Scientist: The target is an outer membrane beta-barrel protein from Flavobacterium: MKTFKLLIAIALLSFVTSNAQITKGNWLVGGTGSFYSAQLKDDDNNTNSNSIGLEIRPNLGYFVMDKFAIGITPLIAYNKPENGSSVTSYGIGPYARYYLLKSDRRVNVLTHVGYSFSGSNNSSSKSTALDFKAGPVVYFNSSVAFEMTINYNINNLNSSTTYNILSLGLGLQIHLEK

The starting design is a 71-residue minibinder: DPDYEVDLELTISLDEDKANQKDVFRAMLDVALIFFRAMLAVANGKEFEARYVFDAPGVSVDLHIVIRRAN

Here is the predicted structure of the unmutated complex.
Amino acid sequence: MKTFKLLIAIALLSFVTSNAQITKGNWLVGGTGSFYSAQLKDDDNNTNSNSIGLEIRPNLGYFVMDKFAIGITPLIAYNKPENGSSVTSYGIGPYARYYLLKSDRRVNVLTHVGYSFSGSNNSSSKSTALDFKAGPVVYFNSSVAFEMTINYNINNLNSSTTYNILSLGLGLQIHLEK
Amino acid sequence: DPDYEVDLELTISLDEDKANQKDVFRAMLDVALIFFRAMLAVANGKEFEARYVFDAPGVSVDLHIVIRRAN
């Protein structure tokens, strides 16, 4: 029996600052969770089944220019086919993130491109992925933002098999001045 | 332009042996919709509070989010 419990308790006090959240020199610390459901087809048996995927990606970034951050994001990913064994993967990769609107907006739009390397807990399987995200960001104050994204991952398993994942992502980001 | 304070508690319990995948996906989608509603409320200059409880075989979710204007 496997039981996973996740408790996130965040109480953030607002701070008044004069600097925009996405200003050159600021750090970005946060994380995202994402999920998807994919339909698996078995043409030999003329049946369909679903798999579910969950992923958590902490991130650390640095704004090298206004609106433009680079960084690194580790990941833990979980996939469970309805009629098969689950797979847990661990990975890490670089990313770049760009915000489309002006630096002082309560609502912004993020874009993200990343490249990740991962392996699994139950085989010698290795994967690389080209990761795309886009979606709205809402700032609660000068430091704390929520984001919601559509994610598209182009995965290459063992350098021979390509598969693509479309998922929905939720994120919490803390912008640190300086 | 007002600042906000956020209190967020999210508990997810998943027993892979008992959980129905449709229930898990539904719970994740409901959490995502609550996040979206919270973001929309703040974008419109409003406060927000929600409590979500989902309980099914092998999967439970308890989400409480409170978003208030600072002072």
């Amino acid at each position: 029996m496997k039981t996973f419990k996740l408790l996130i308790a965040i109480a953030l006090l607002s701070f008044v600052t004069s600097n925009a959240q996405i200003t050159k020199g600021n750090w970005l610390v946060g994380g995202t969770g994402s999920f998807y459901s994919a339909q698996l087809k078995d043409d030999d048996n003329n049946t369909n089944s679903n798999s579910i995927g969950l992923e958590i990606r902490p991130n650390l970034g640095y704004f090298v220019m206004d609106k433009f951050a680079i960084g690194i994001t580790p990941l833990i990913a979980y996939n469970k086919p309805e009629n098969g064994s689950s797979v847990t993967s661990y990975g890490i990769g670089p990313y770049a993130r760009y915000y489309l609107l002006k630096s002082d907006r309560r609502v912004n739009v993020l874009t993200h491109v990343g490249y990740s390397f991962s392996g699994s807990n139950n085989s010698s399987s290795k994967s690389t992925a080209l990761d795309f995200k886009a979606g709205p960001v809402v700032y609660f104050n000068s430091s704390v933002a929520f984001e919601m994204t559509i994610n598209y991952n182009i995965n290459n398993l063992n350098s021979s098999t390509t598969y693509n994942i479309l998922s929905l992502g939720l994120g919490l980001q803390i912008h640190l001045e300086k | 332009d007002p600042d906000y304070e956020v209190d967020l508690e999210l508990t997810i319990s998943l027993d892979e042996d008992k959980a129905n995948q449709k229930d898990v996906f539904r719970a994740m989608l409901d959490v995502a919709l609550i996040f979206f509603r919270a973001m929309l409320a703040v974008a419109n200059g409003k406060e927000f509070e929600a409590r979500y409880v989902f309980d099914a075989p092998g999967v439970s979710v308890d989400l409480h989010i409170v978003i208030r204007r600072a002072n």

How does it sit?

Colleague: All structures and outcomes here are predicted, not measured. The binder's first strand pairs with the target's N-terminal segment, while its helix lies across a largely hydrophobic face of the barrel.

Scientist: Strand residue D15 touches target M1; in the helix, K22 has no steady partner and A43 grazes target V107 and V138. Briefly: D15N+K22N+A43V and binding?

Colleague: Essentially no predicted effect. V43 rests on target V138 and N15 only brushes the target. The starting design remains the parent.

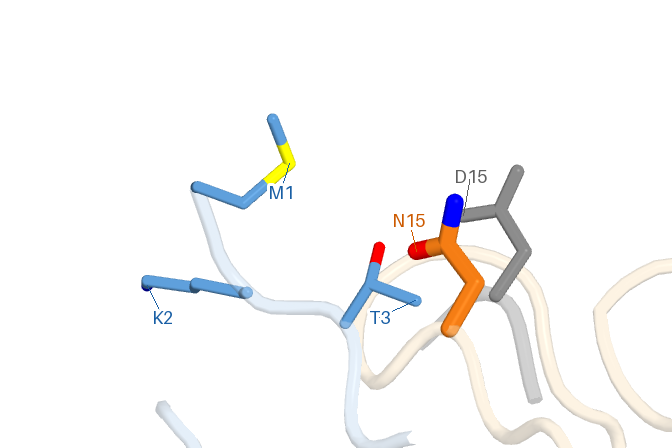
D15N beside target M1, K2 and T3, with the old side chain gray, the new orange and target residues blue. These views use one predicted model apiece and draw its polar contacts as dashes; only those that persist from model to model count as bonds in the text.

Scientist: Binder E5 grazes target L12 and S14, I12 pairs with target L6, and helix residue F35 touches target F146 and L170. Does E5S+I12Y+F35T lose affinity?

Colleague: Yes, predicted affinity falls. T35 keeps those partners, but S5 and Y12 disengage, so lost strand pairing may contribute.

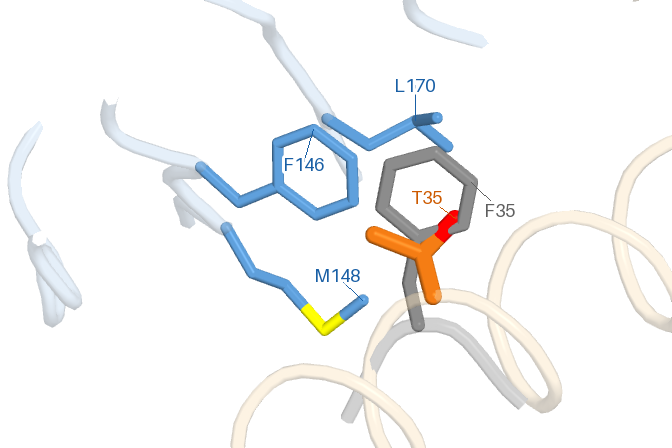
F35T with target F146, M148 and L170.

Scientist: Loop residues E16 and D17 hold the target's N-terminus, and helix residue M39 nestles among target P136, V138 and F146 through M148. Is E16S+D17I+M39L better, worse or the same?

Colleague: Far worse, with no reliable binding arrangement predicted. Branched leucine may fit methionine's site poorly, but no mutation is isolated.

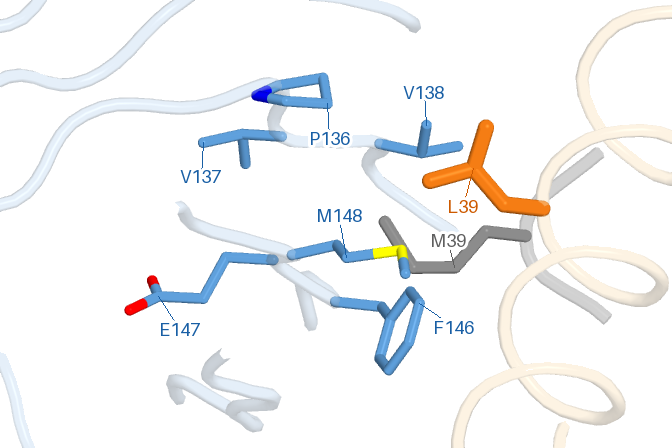
M39L amid target P136, V138, F146 and M148.

Scientist: Strand residue Y4 touches target R106 and F140, L14 pairs with target F4, and helix residue M28 meets target F35 and L54. Should I expect Y4F+L14I+M28L to boost binding?

Colleague: Yes, a boost is predicted, and this becomes the parent. Binder F4 and L28 keep the same partners while I14 loses steady contact, so the contacts don't explain the gain.

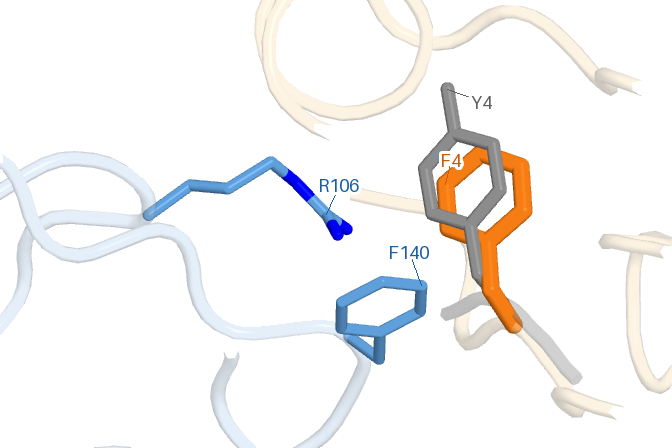
Y4F against target R106 and F140.

Scientist: Strand residue V6 touches target F140 and F146, I14 is free, and helix residue V42 touches target V138 and F140. What is expected of V6A+I14M+V42Q?

Colleague: Greatly diminished predicted binding, with no dependable placement. Shrinking one valine and making the other polar may undermine the hydrophobic cluster around target F140.

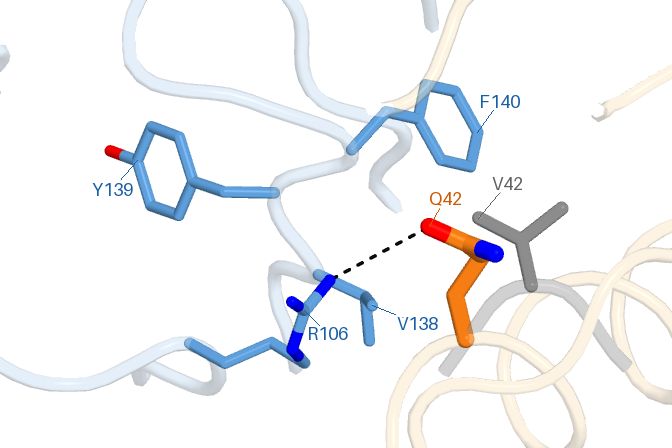
V42Q near target R106, V138, Y139 and F140.

Scientist: Binder F4 rests on target R106 and F140, L8 grazes target F146, and L28 meets target F35 and L54. Briefly: F4Y+L8I+L28I and binding?

Colleague: It severely impairs predicted binding. Y4 and I28 keep their partners and I8 settles against target F146, leaving the drop unexplained by contacts.

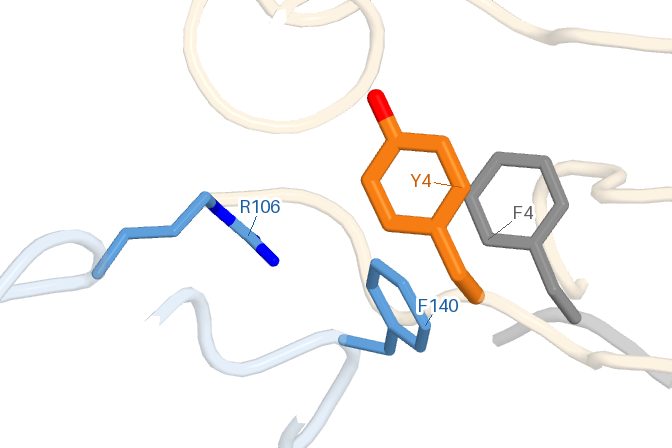
F4Y against target R106 and F140.

Scientist: Besides binder F4 on target F140, E16 hydrogen-bonds to target Y78 and S86, and helix residue Q21 to target K80's backbone. Does F4A+E16Q+Q21L lose affinity?

Colleague: Yes, a large loss is predicted, and the complex becomes uncertain. Removing both an aromatic ring and Q21's hydrogen-bonding amide could loosen both ends of the interface.

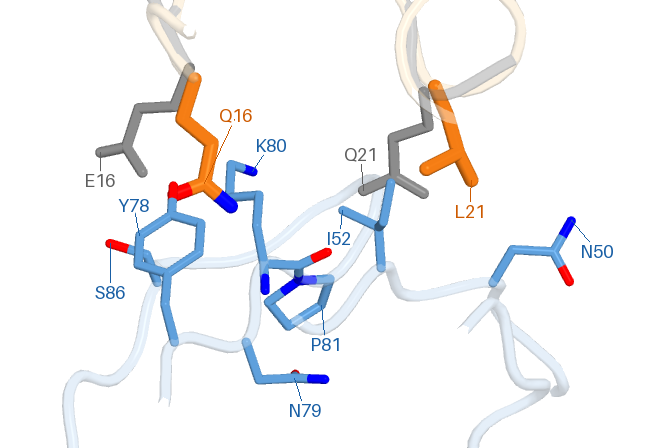
E16Q+Q21L laid onto the parent's pose, near target I52, Y78, K80 and S86.

Scientist: Loop residue P2's backbone bonds to target R106. In the helix, F25 covers target F35, Y36 and S37, and F36 touches target M148. How does P2E+F25Y+F36I compare with the parent?

Colleague: Worse, as modelled. E2 and I36 keep their contacts, while Y25 trades target Y36 for I52. The added hydroxyl or smaller isoleucine may suit this greasy face less well.

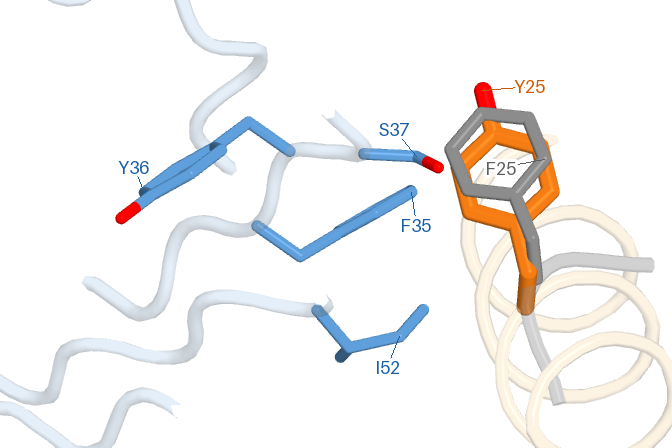
F25Y with target F35, Y36, S37 and I52.

Scientist: Strand residue S13 and helix residue A38 lack steady partners, while E16 bonds to target Y78 and S86. Should I expect a boost from S13D+E16D+A38M?

Colleague: Yes, stronger binding is predicted, making this the parent. D13 meets target K5, D16 keeps its bonds and pairs with target K2's backbone, and M38 reaches target F140 and F146. Acids near lysines and flexible methionine against aromatic rings could both help.

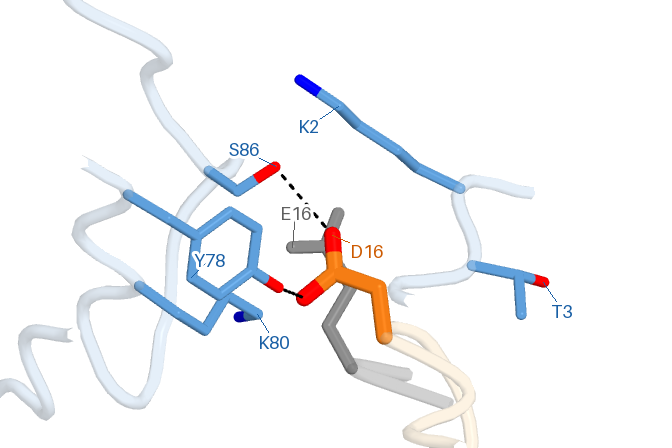
E16D among target K2, Y78, K80 and S86.

Scientist: Loop residue D3 touches target N141, L8 pairs with target I10, and Q21 contacts target S51, I52, K80 and E82. What is expected of D3E+L8I+Q21N?

Colleague: Binding is expected to stay about level, so the parent stands. I8 still pairs, E3 adds a bond to target F15's backbone, and N21 bonds to the backbones of target N50 and K80. A shorter amide apparently serves.

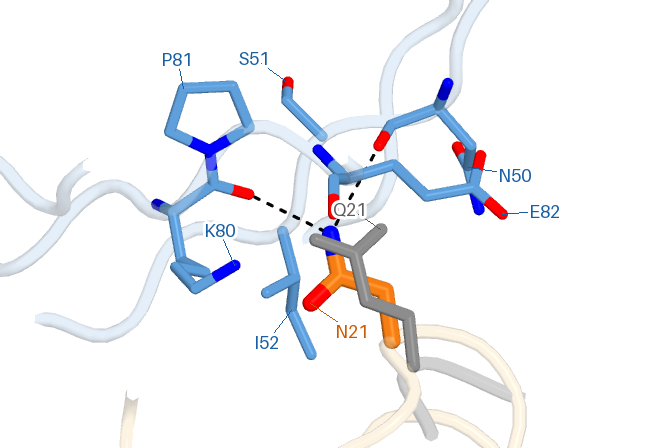
Q21N near target N50, I52, K80 and E82.

Scientist: Binder D3 touches target N141; along the strand, D7 grazes target I10 and L10 pairs with target I8. Briefly: D3E+D7V+L10F and binding?

Colleague: No appreciable predicted effect. E3 and V7 keep their contacts, and F10 adds packing against target I8. This stretch may depend mainly on its backbone.

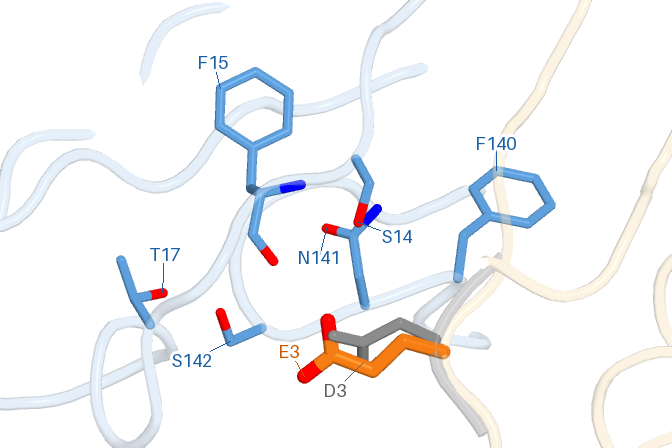
D3E near target S14, F15, F140 and N141.

Scientist: Binder F4, V6 and M38 all touch target F140, and V6 pairs with target L12. Does F4Y+V6L+M38A lose affinity?

Colleague: Yes, computed affinity drops. Y4 keeps its contacts, L6 touches target F140 and F146 but stops pairing, and A38 loses contact. Losing methionine's packing plausibly contributes.

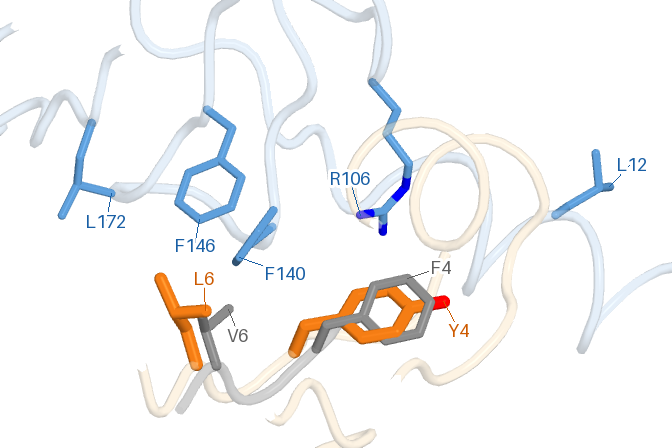
F4Y+V6L with target L12, R106, F140 and F146.

Scientist: Binder D3 touches target N141, while V6 and V42 share target F140. Is D3Y+V6L+V42D better, worse or the same?

Colleague: Far worse in the prediction, without a credible docked arrangement. Burying aspartate's charge against target V138 and F140 is a likely cause, though not isolated.

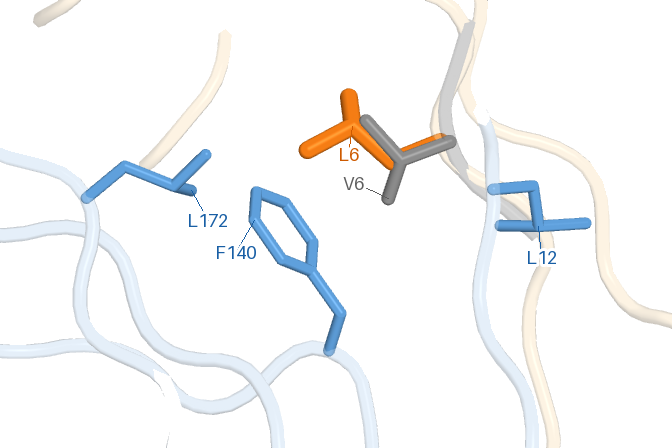
V6L laid onto the parent's pose, near target L12, F140 and L172.

Scientist: Binder F4 and V6 lean on target F140, and I14 now pairs with target F4. Should I expect a boost from F4D+V6N+I14M?

Colleague: No, expect a decline. M14 gains target Y78, but D4 disengages, N6 touches only target L12, and binder P2, D3 and M38 lose contacts. Polar replacements probably unravel the cluster around target F140.

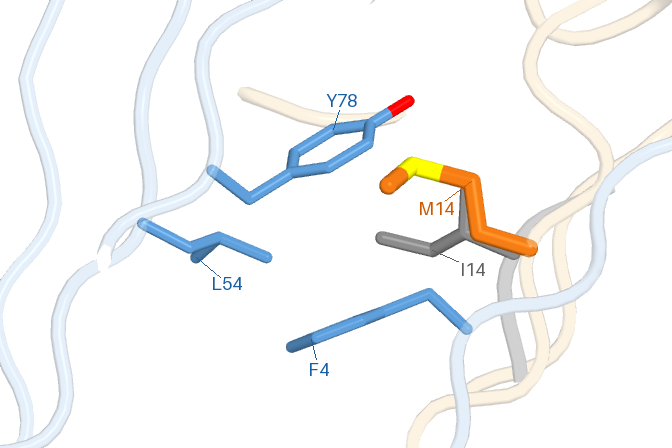
I14M with target F4, L54 and Y78.

Scientist: Terminal D1 forms a salt bridge with target R106, E9 grazes target I8 and A9, and D16 bonds to target K2, Y78 and S86. What is expected of D1E+E9R+D16G?

Colleague: Roughly unchanged predicted binding. E1 loses the bridge, R9 still only grazes, and G16 keeps just its backbone pairing, suggesting these acidic side chains are dispensable.

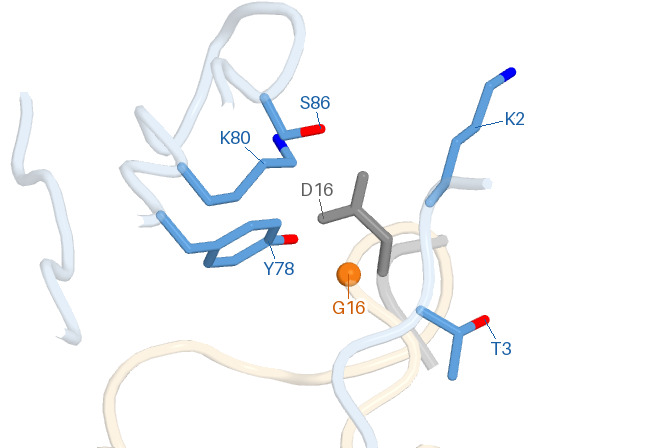
D16G near target K2, Y78, K80 and S86.

Scientist: On the strand, E5 grazes target L12, V6 contacts target L12 and F140, and T11 brushes target L6 and L7. Briefly: E5N+V6L+T11S and binding?

Colleague: Little predicted effect. N5 bonds to target S14's backbone, S11 changes little, and binder L6 keeps its contacts while adding target L172. Leucine seems tolerable in this mutant, where pairing survives.

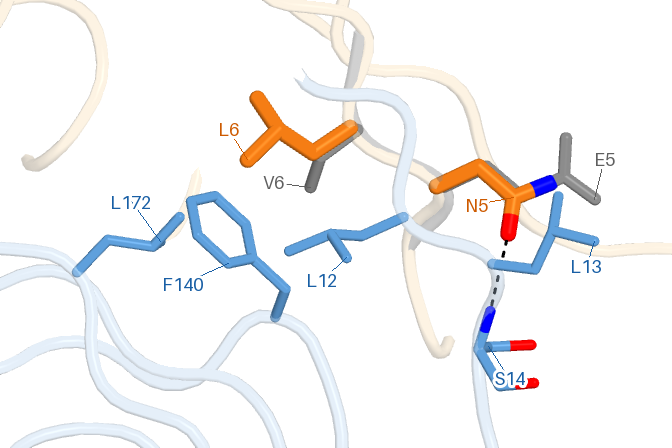
V6L+E5N with target L12, L13, S14, F140 and L172.

Scientist: Which design is best overall?

Colleague: The parent carrying Y4F+S13D+L14I+E16D+M28L+A38M, confidently modelled and predicted to bind better than the start: DPDFEVDLELTIDIDDDKANQKDVFRALLDVALIFFRMMLAVANGKEFEARYVFDAPGVSVDLHIVIRRAN

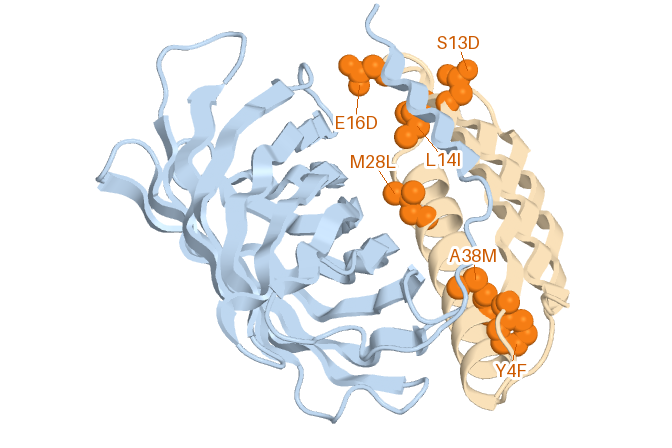
The final complex, target pale blue and binder pale orange, with side chains changed from the start as orange spheres.

Scientist: What does this target want from a binder?

Colleague: The predictions favor hydrophobic side chains around target V138, F140 and F146: on the binder, phenylalanine at 4, valine or possibly leucine at 6, methionines at 38 and 39, and valine at 42. Along the helix, they favor keeping binder F25, L28, F35 and F36, with an amide at 21. They also favor backbone pairing from binder positions 6 through 16, with isoleucines at 12 and 14, while side chains at 7, 9, 10 and 11 appear more forgiving.

They disfavor polar or charged residues at binder positions 4, 6 and 42, alanine at 4, 6 or 38, and tyrosine at 12. Because the mutations come in groups, each single-position preference remains an inference.